# Substitutions in a nanobody against a YgiT-type zinc finger protein

Our target is a bacterial YgiT-type zinc finger domain-containing protein.

Target sequence: MKYGTCECGGKITEKRIRYVRRFRGELFEFENVPVGVCTECGERVFKGIVLEKLEKLIEKREYFKKEIIVPVVAYA

Starting nanobody, numbered sequentially along the chain: QVQLQESGGGLVQAGGSLRLSCAASGNTSSIYIMGWYRQAPGKEREFVAAIDRDGNLFYADSVKGRFTISRDNAKNTVYLQMNSLKPEDTAVYYCASDLGEYWGQGTQVTVSS

This is the structural model for those sequences.
Amino acid sequence: MKYGTCECGGKITEKRIRYVRRFRGELFEFENVPVGVCTECGERVFKGIVLEKLEKLIEKREYFKKEIIVPVVAYA
Amino acid sequence: QVQLQESGGGLVQAGGSLRLSCAASGNTSSIYIMGWYRQAPGKEREFVAAIDRDGNLFYADSVKGRFTISRDNAKNTVYLQMNSLKPEDTAVYYCASDLGEYWGQGTQVTVSS
Repeated sequence: MKYGTCECGGKITEKRIRYVRRFRGELFEFENVPVGVCTECGERVFKGIVLEKLEKLIEKREYFKKEIIVPVVAYA
Repeated sequence: QVQLQESGGGLVQAGGSLRLSCAASGNTSSIYIMGWYRQAPGKEREFVAAIDRDGNLFYADSVKGRFTISRDNAKNTVYLQMNSLKPEDTAVYYCASDLGEYWGQGTQVTVSS
């Protein structure tokens, strides 16, 4: 994918990453997500089509590779 | 529970710039990603740009390099700096959070030649 130039002036290279994020109160881990990473400042830039795909991937449980239990523990 | 308020729209000539703001209020601790969509007359709403809590940026190809999204976490506000505007950028711009769970009322951006 083309990512253009970073605002800092650096070059952006494509990486495939694990992207972990909450959407609508639920925690999701997406594997093999394409992202542009600036070699100078480390800024991450995603294509809009990637976001649209992530939105679709969370719509049905049949799309999920697996589900895990994540305990939530209060420090206090 | 989350309210989104856009501002900064208006009329501008091609090649010009505008900065949109979207302030979030209410239960803002539940918001993980905020961004902008736009809808021109007779067209479907399309994604423009978004930023998440870690500062990851998302851009549609049509705006990358011209538009810049940023966030002021202290104010729960995102900004869309729109440079090098073209007539095809004319649309109602909507602030949205969490992939469209919450929407603002929209702000009109009109780019004249």

Every structure and every verdict on binding here is a prediction from a computed model, with nothing measured.

## A50->V

We begin with the starting design as our reference and try A50->V in CDR2. This alanine has no steady contact with the target.

The variant is a much poorer predicted binder, and the model cannot place it reliably. With no contact to lose, why should this position matter? Valine branches close to the backbone, so one possibility is that it crowds neighbors that do reach the target. We keep alanine.

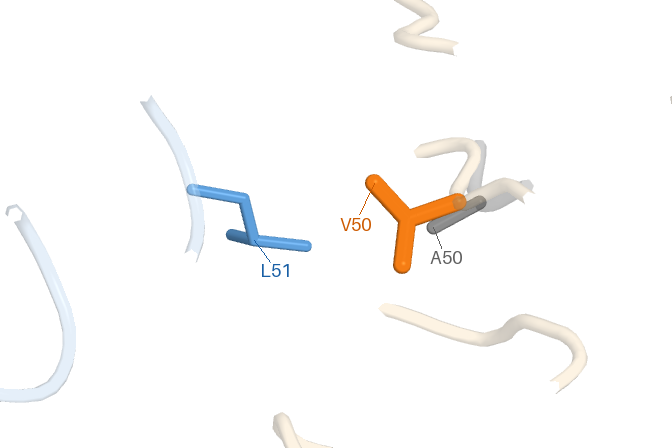
A50->V, laid onto the reference pose near target L51, with the old side chain in gray, the new one in orange and target residues in blue. The close-ups each come from a single predicted structure, whose polar contacts are dashed; a bond that most other predictions lack is treated as absent in the text.

## L57->Y and F58->R

Next come two CDR2 substitutions together, L57->Y and F58->R. L57 rests against target E43 and V45, and its backbone hydrogen-bonds to the backbone of target R44 and F46, as neighboring strands do in a sheet. F58 lies against target Y19, F46 and L51.

This pair is predicted to destabilize the complex severely, and no dependable pose emerges. Arginine brings a charge to a largely hydrophobic patch, while tyrosine adds bulk beside the paired strands. Either could be responsible, and we keep neither.

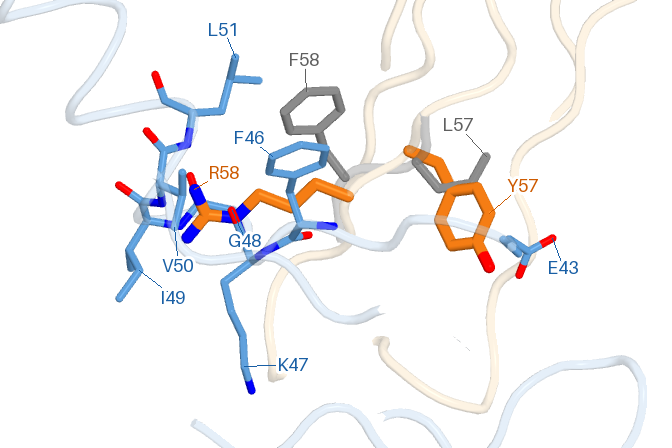
L57->Y and F58->R, laid onto the reference pose, with target E43 and the stretch from F46 to L51.

## L57->T

Now we change position 57 alone, with L57->T. Remember that the leucine side chain covers target E43 and V45 while its backbone pairs with the target strand.

We get a poorer predicted binder whose placement is uncertain. Threonine generally suits strands and can make the same backbone bonds, so the likely loss is leucine's longer, nonpolar side chain. Leucine stays.

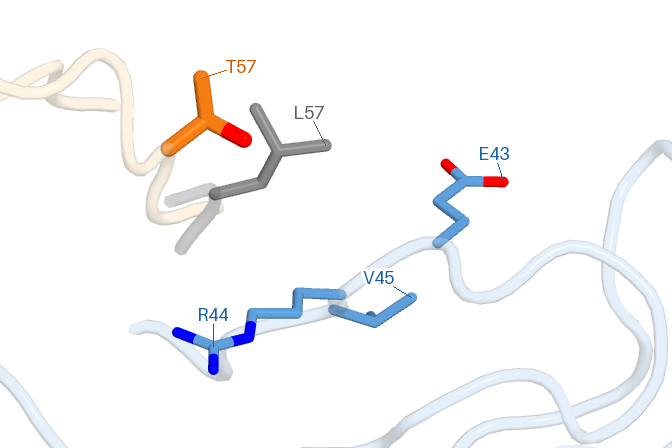
L57->T beside target E43, R44 and V45.

## D52->S and D98->W

This variant combines D52->S in CDR2 with D98->W in CDR3. D52 hydrogen-bonds to target Y19 and forms a salt bridge with target R21, whereas D98 only grazes target R24.

Together they are predicted to destabilize the complex, and the model settles on no trustworthy arrangement. Serine cannot make the salt bridge, and tryptophan needs far more room than aspartate. We cannot divide the blame between them, and the reference is unchanged.

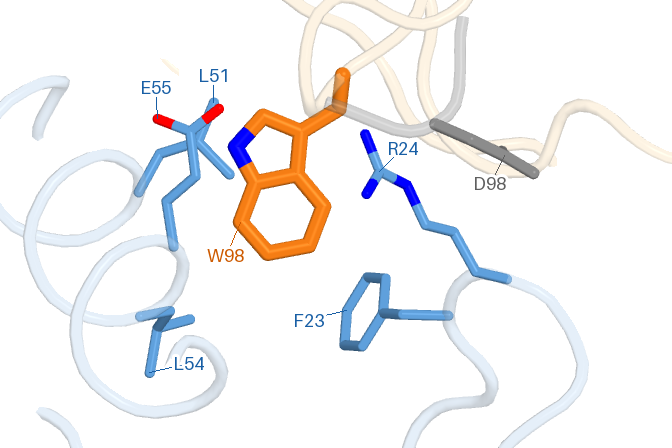
D98->W with target F23, R24, L51, L54 and E55.

## F58->I

With F58->I, we replace the CDR2 ring that touches target Y19, F46 and L51 with a smaller, branched hydrocarbon.

The result is a poorer predicted binder, without a reliable pose. Isoleucine is thoroughly hydrophobic, so that property alone seems insufficient. The patch may need the reach and flat face of a ring, and we retain phenylalanine.

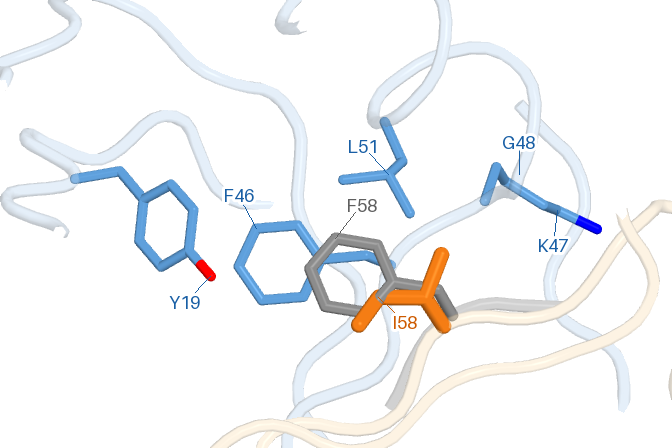
F58->I with target Y19, F46, K47, G48 and L51.

## F58->W

What about a larger ring? F58->W offers a bicyclic side chain to the same target residues, Y19, F46 and L51.

This substitution is also predicted to destabilize the complex, and the binding geometry is left in doubt. Since both a smaller and a larger side chain fall short, we can infer a fairly specific shape requirement. F58 remains.

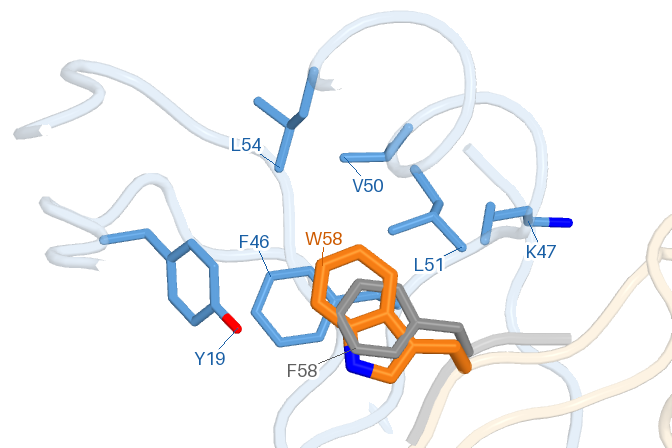
F58->W among target Y19, F46, K47, V50, L51 and L54.

## I33->L and L99->G

Here we pair I33->L in CDR1 with L99->G in CDR3. I33 touches L51 in the target helix. L99 sits against target F23, L51 and E55, and its backbone hydrogen-bonds to target R24.

The variant is a better predicted binder and becomes our reference. L33 touches target R21 as well as L51, but G99 only skims target R24 and E55, and the salt bridge from nanobody D54 to target R21 disappears. The contacts hardly explain the gain. Glycine may let CDR3 relax, or leucine may fit better at 33; this variant cannot tell us which.

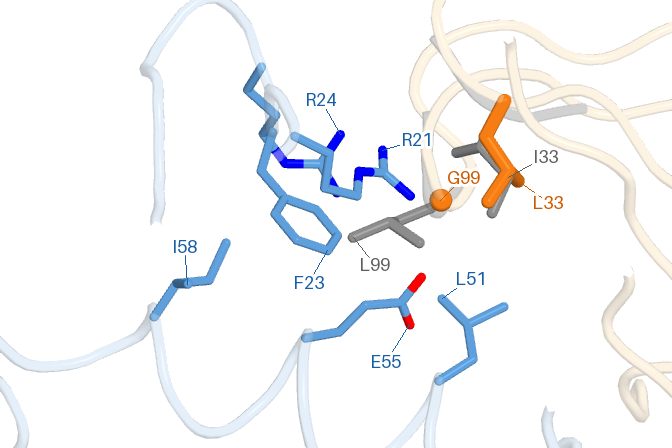
I33->L and L99->G with target R21, F23, R24, L51, E55 and I58.

## Y32->E

We stay in CDR1 for Y32->E. In the current reference, the tyrosine makes only glancing contact with target R21 and R22.

The substitution is predicted to stabilize the complex, so we carry it forward. E32 now lies against target R22. No salt bridge appears in this model, but a negative side chain beside two arginines plausibly benefits from their positive charge.

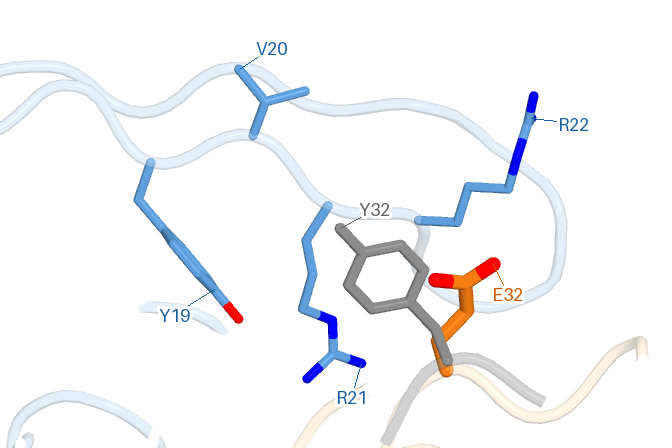
Y32->E beside target Y19, V20, R21 and R22.

## L33->I

Now L33->I restores the original CDR1 residue. The leucine it replaces touches target R21 and L51.

Predicted binding is essentially unchanged, and the reference keeps leucine. I33 contacts target R21 but no longer L51. Either isomer seems acceptable, which suggests that the earlier paired gain owed more to L99->G, although position 32 has changed in between.

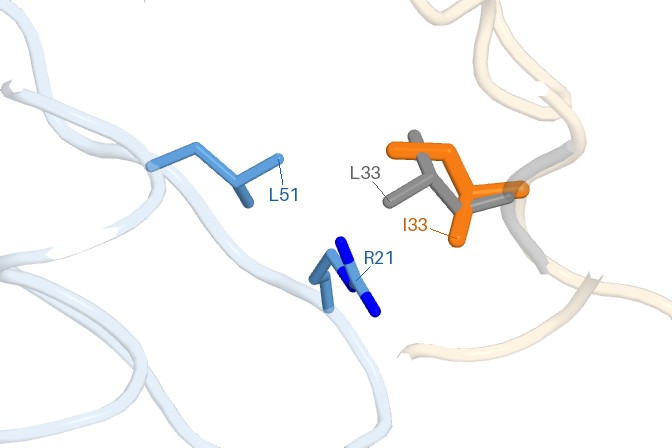
L33->I with target R21 and L51.

## N56->T and Y59->F

Back in CDR2, we combine N56->T and Y59->F. N56 leans on target R44 and F46. Y59 covers target V45 and makes backbone-to-backbone hydrogen bonds with target F46 and G48.

These look like modest changes, yet they give a far poorer predicted binder that the model cannot position with confidence. Threonine introduces branching near the paired strands, and phenylalanine removes a hydroxyl. Either or both may matter, and both are discarded.

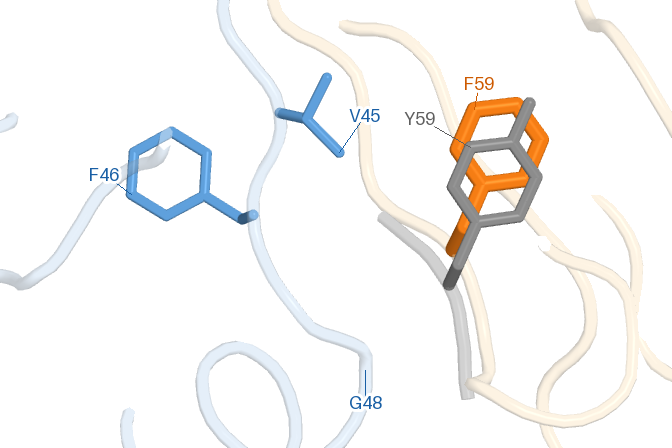
Y59->F with target V45, F46 and G48.

## Y59->R

We then try Y59->R alone, again replacing the ring that lies over target V45, at a position whose backbone bonds to target F46 and G48.

It is predicted to destabilize the complex greatly. Yet R59 keeps both the V45 contact and the backbone bonds, and nanobody F58 even gains contact with target Y19. The contacts do not account for this loss. Perhaps a flexible, charged chain covers valine less well than tyrosine, which we keep.

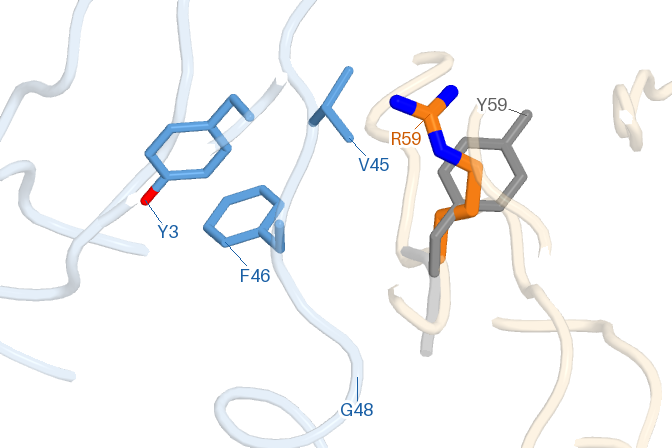
Y59->R with target Y3, V45, F46 and G48.

## N56->D

N56->D puts a negative charge on the CDR2 residue that touches target R44 and F46, with almost no change of shape.

The variant is a poorer predicted binder, even though D56 preserves both contacts and adds a salt bridge to target R44. The cost of stripping water from a carboxylate beside a phenyl ring may exceed what the bridge repays. We stay with asparagine.

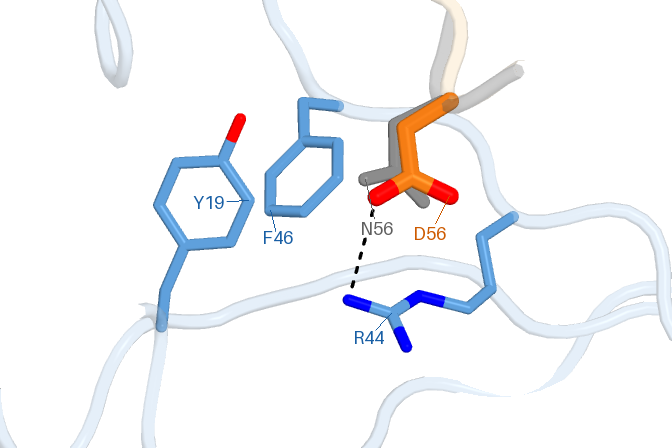
N56->D with target Y19, R44 and F46.

## F58->Y

F58->Y adds just a hydroxyl to the CDR2 ring, which in this reference contacts target F46 and L51.

That small addition is predicted to destabilize the complex sharply, leaving no convincing pose. The hydroxyl may lack room or a hydrogen-bonding partner. Together with the isoleucine and tryptophan results, this points to a snug, nonpolar site, and phenylalanine keeps its place.

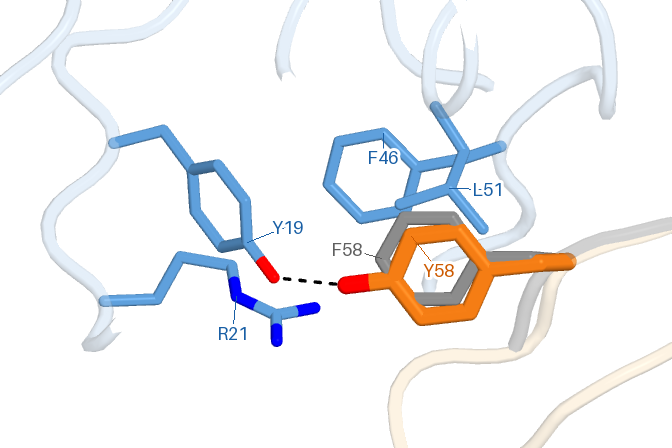
F58->Y with target Y19, R21, F46 and L51.

## D98->W

We revisit D98->W in CDR3, this time by itself. In the present reference, the aspartate only brushes target R21.

Now we have a better predicted binder, and a new reference. W98 nestles against target F23, L51, L54 and E55 and hydrogen-bonds to E55. Elsewhere, nanobody E32 and D52 both close against target R21, with E32 gaining a salt bridge to it.

The large ring probably helps by covering hydrophobic surface, much of which L99 once touched. So why did the earlier variant with this tryptophan fare differently? It lacked D52 and still carried L99, which may have competed for the space. We cannot separate those explanations.

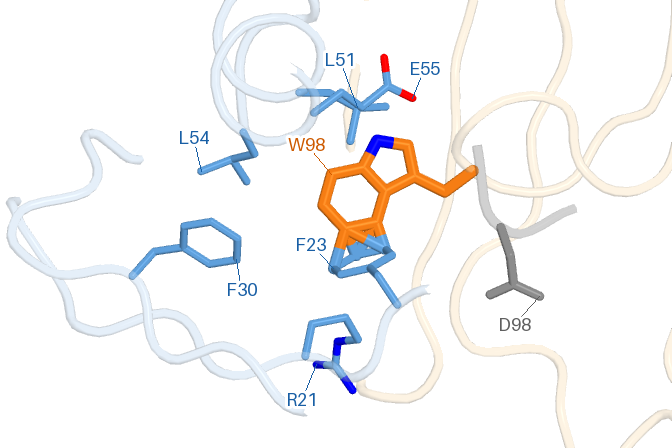
D98->W with target R21, F23, F30, L51, L54 and E55.

## E101->D

E101->D shortens an acidic CDR3 side chain that has only marginal contact with target R24.

The substitution is predicted to leave the stability of the complex about the same. D101 does meet target R24 and forms a salt bridge, but an ion pair on a loop may gain little if it must compete with water. The reference keeps glutamate.

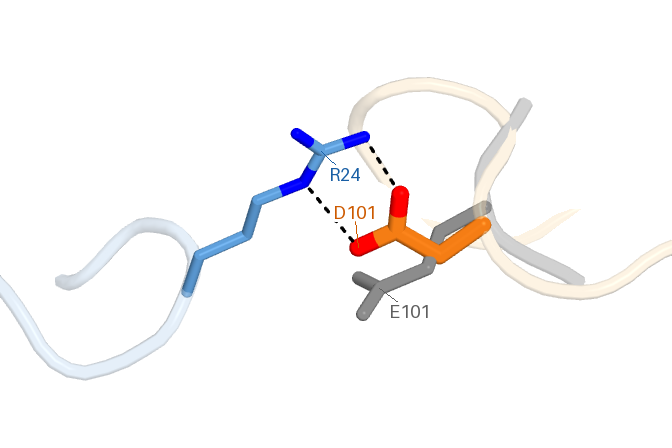
E101->D beside target R24.

## E32->R

With E32->R, we reverse a charge in CDR1. The glutamate lies against target R21 and R22 and forms a salt bridge with R21.

The variant is a much poorer predicted binder, with no well-defined placement. Repulsion from the two target arginines is the likely cause. That fits all three residues we have seen here, with negative ahead of neutral and positive strongly disfavored. E32 stays.

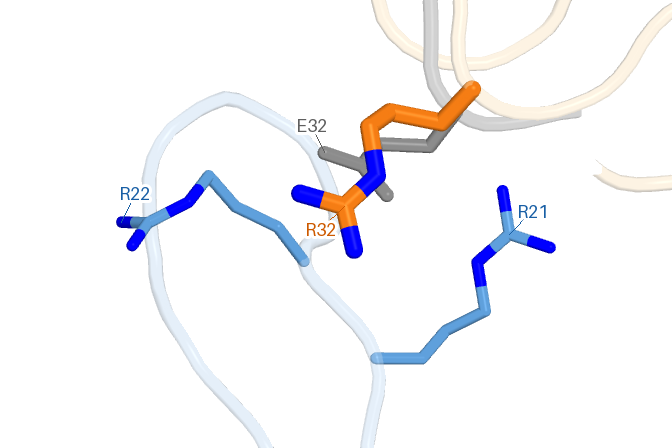
E32->R with target R21 and R22.

## The resulting design

The best design overall carries Y32->E, I33->L, D98->W and L99->G. It is a far better predicted binder than the start, and its interface is modeled with confidence. In this model, nanobody D54 again forms its salt bridge with target R21, and the G99 backbone hydrogen-bonds to target E55.

Final sequence: QVQLQESGGGLVQAGGSLRLSCAASGNTSSIELMGWYRQAPGKEREFVAAIDRDGNLFYADSVKGRFTISRDNAKNTVYLQMNSLKPEDTAVYYCASWGGEYWGQGTQVTVSS

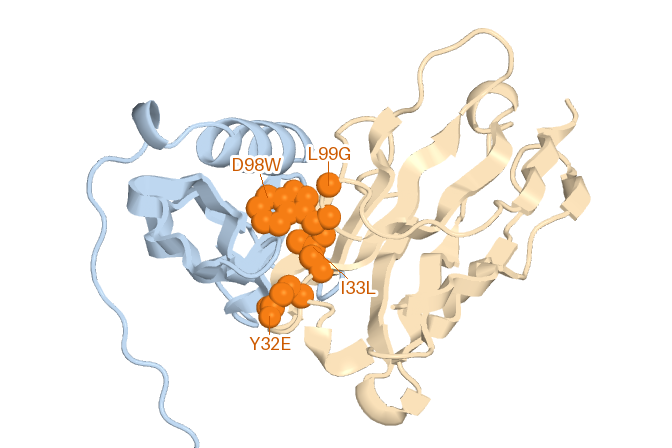
The whole final complex, with the target in pale blue, the nanobody in pale orange and the side chains that differ from the start as orange spheres.

## What this target wants from a binder

First, the predictions favor a CDR2 that pairs its backbone, through positions 57 and 59, with target R44, F46 and G48. Around that pairing they prefer small A50, neutral N56, nonpolar L57 and aromatic Y59, with F58 against target F46 and L51. No replacement we tried at these positions, alone or paired, holds up. Framework residues F47, D61, K64 and T68 add contacts, but they remain untested.

Second, the predictions favor negative charge around target R21 and R22, supplied by nanobody E32, D52 and D54. The evidence is most direct at position 32.

Third, they favor a large aromatic side chain at 98 to cover target F23, L51 and L54, in a design with glycine at 99. Leucine or isoleucine serves at 33, and either acidic residue at 101.

The models argue against positive charge at 32 or 59, extra bulk at 50, and even small departures from phenylalanine at 58. They also caution against adding a salt bridge for its own sake: the new bridges to target R44 and R24 bring no predicted gain.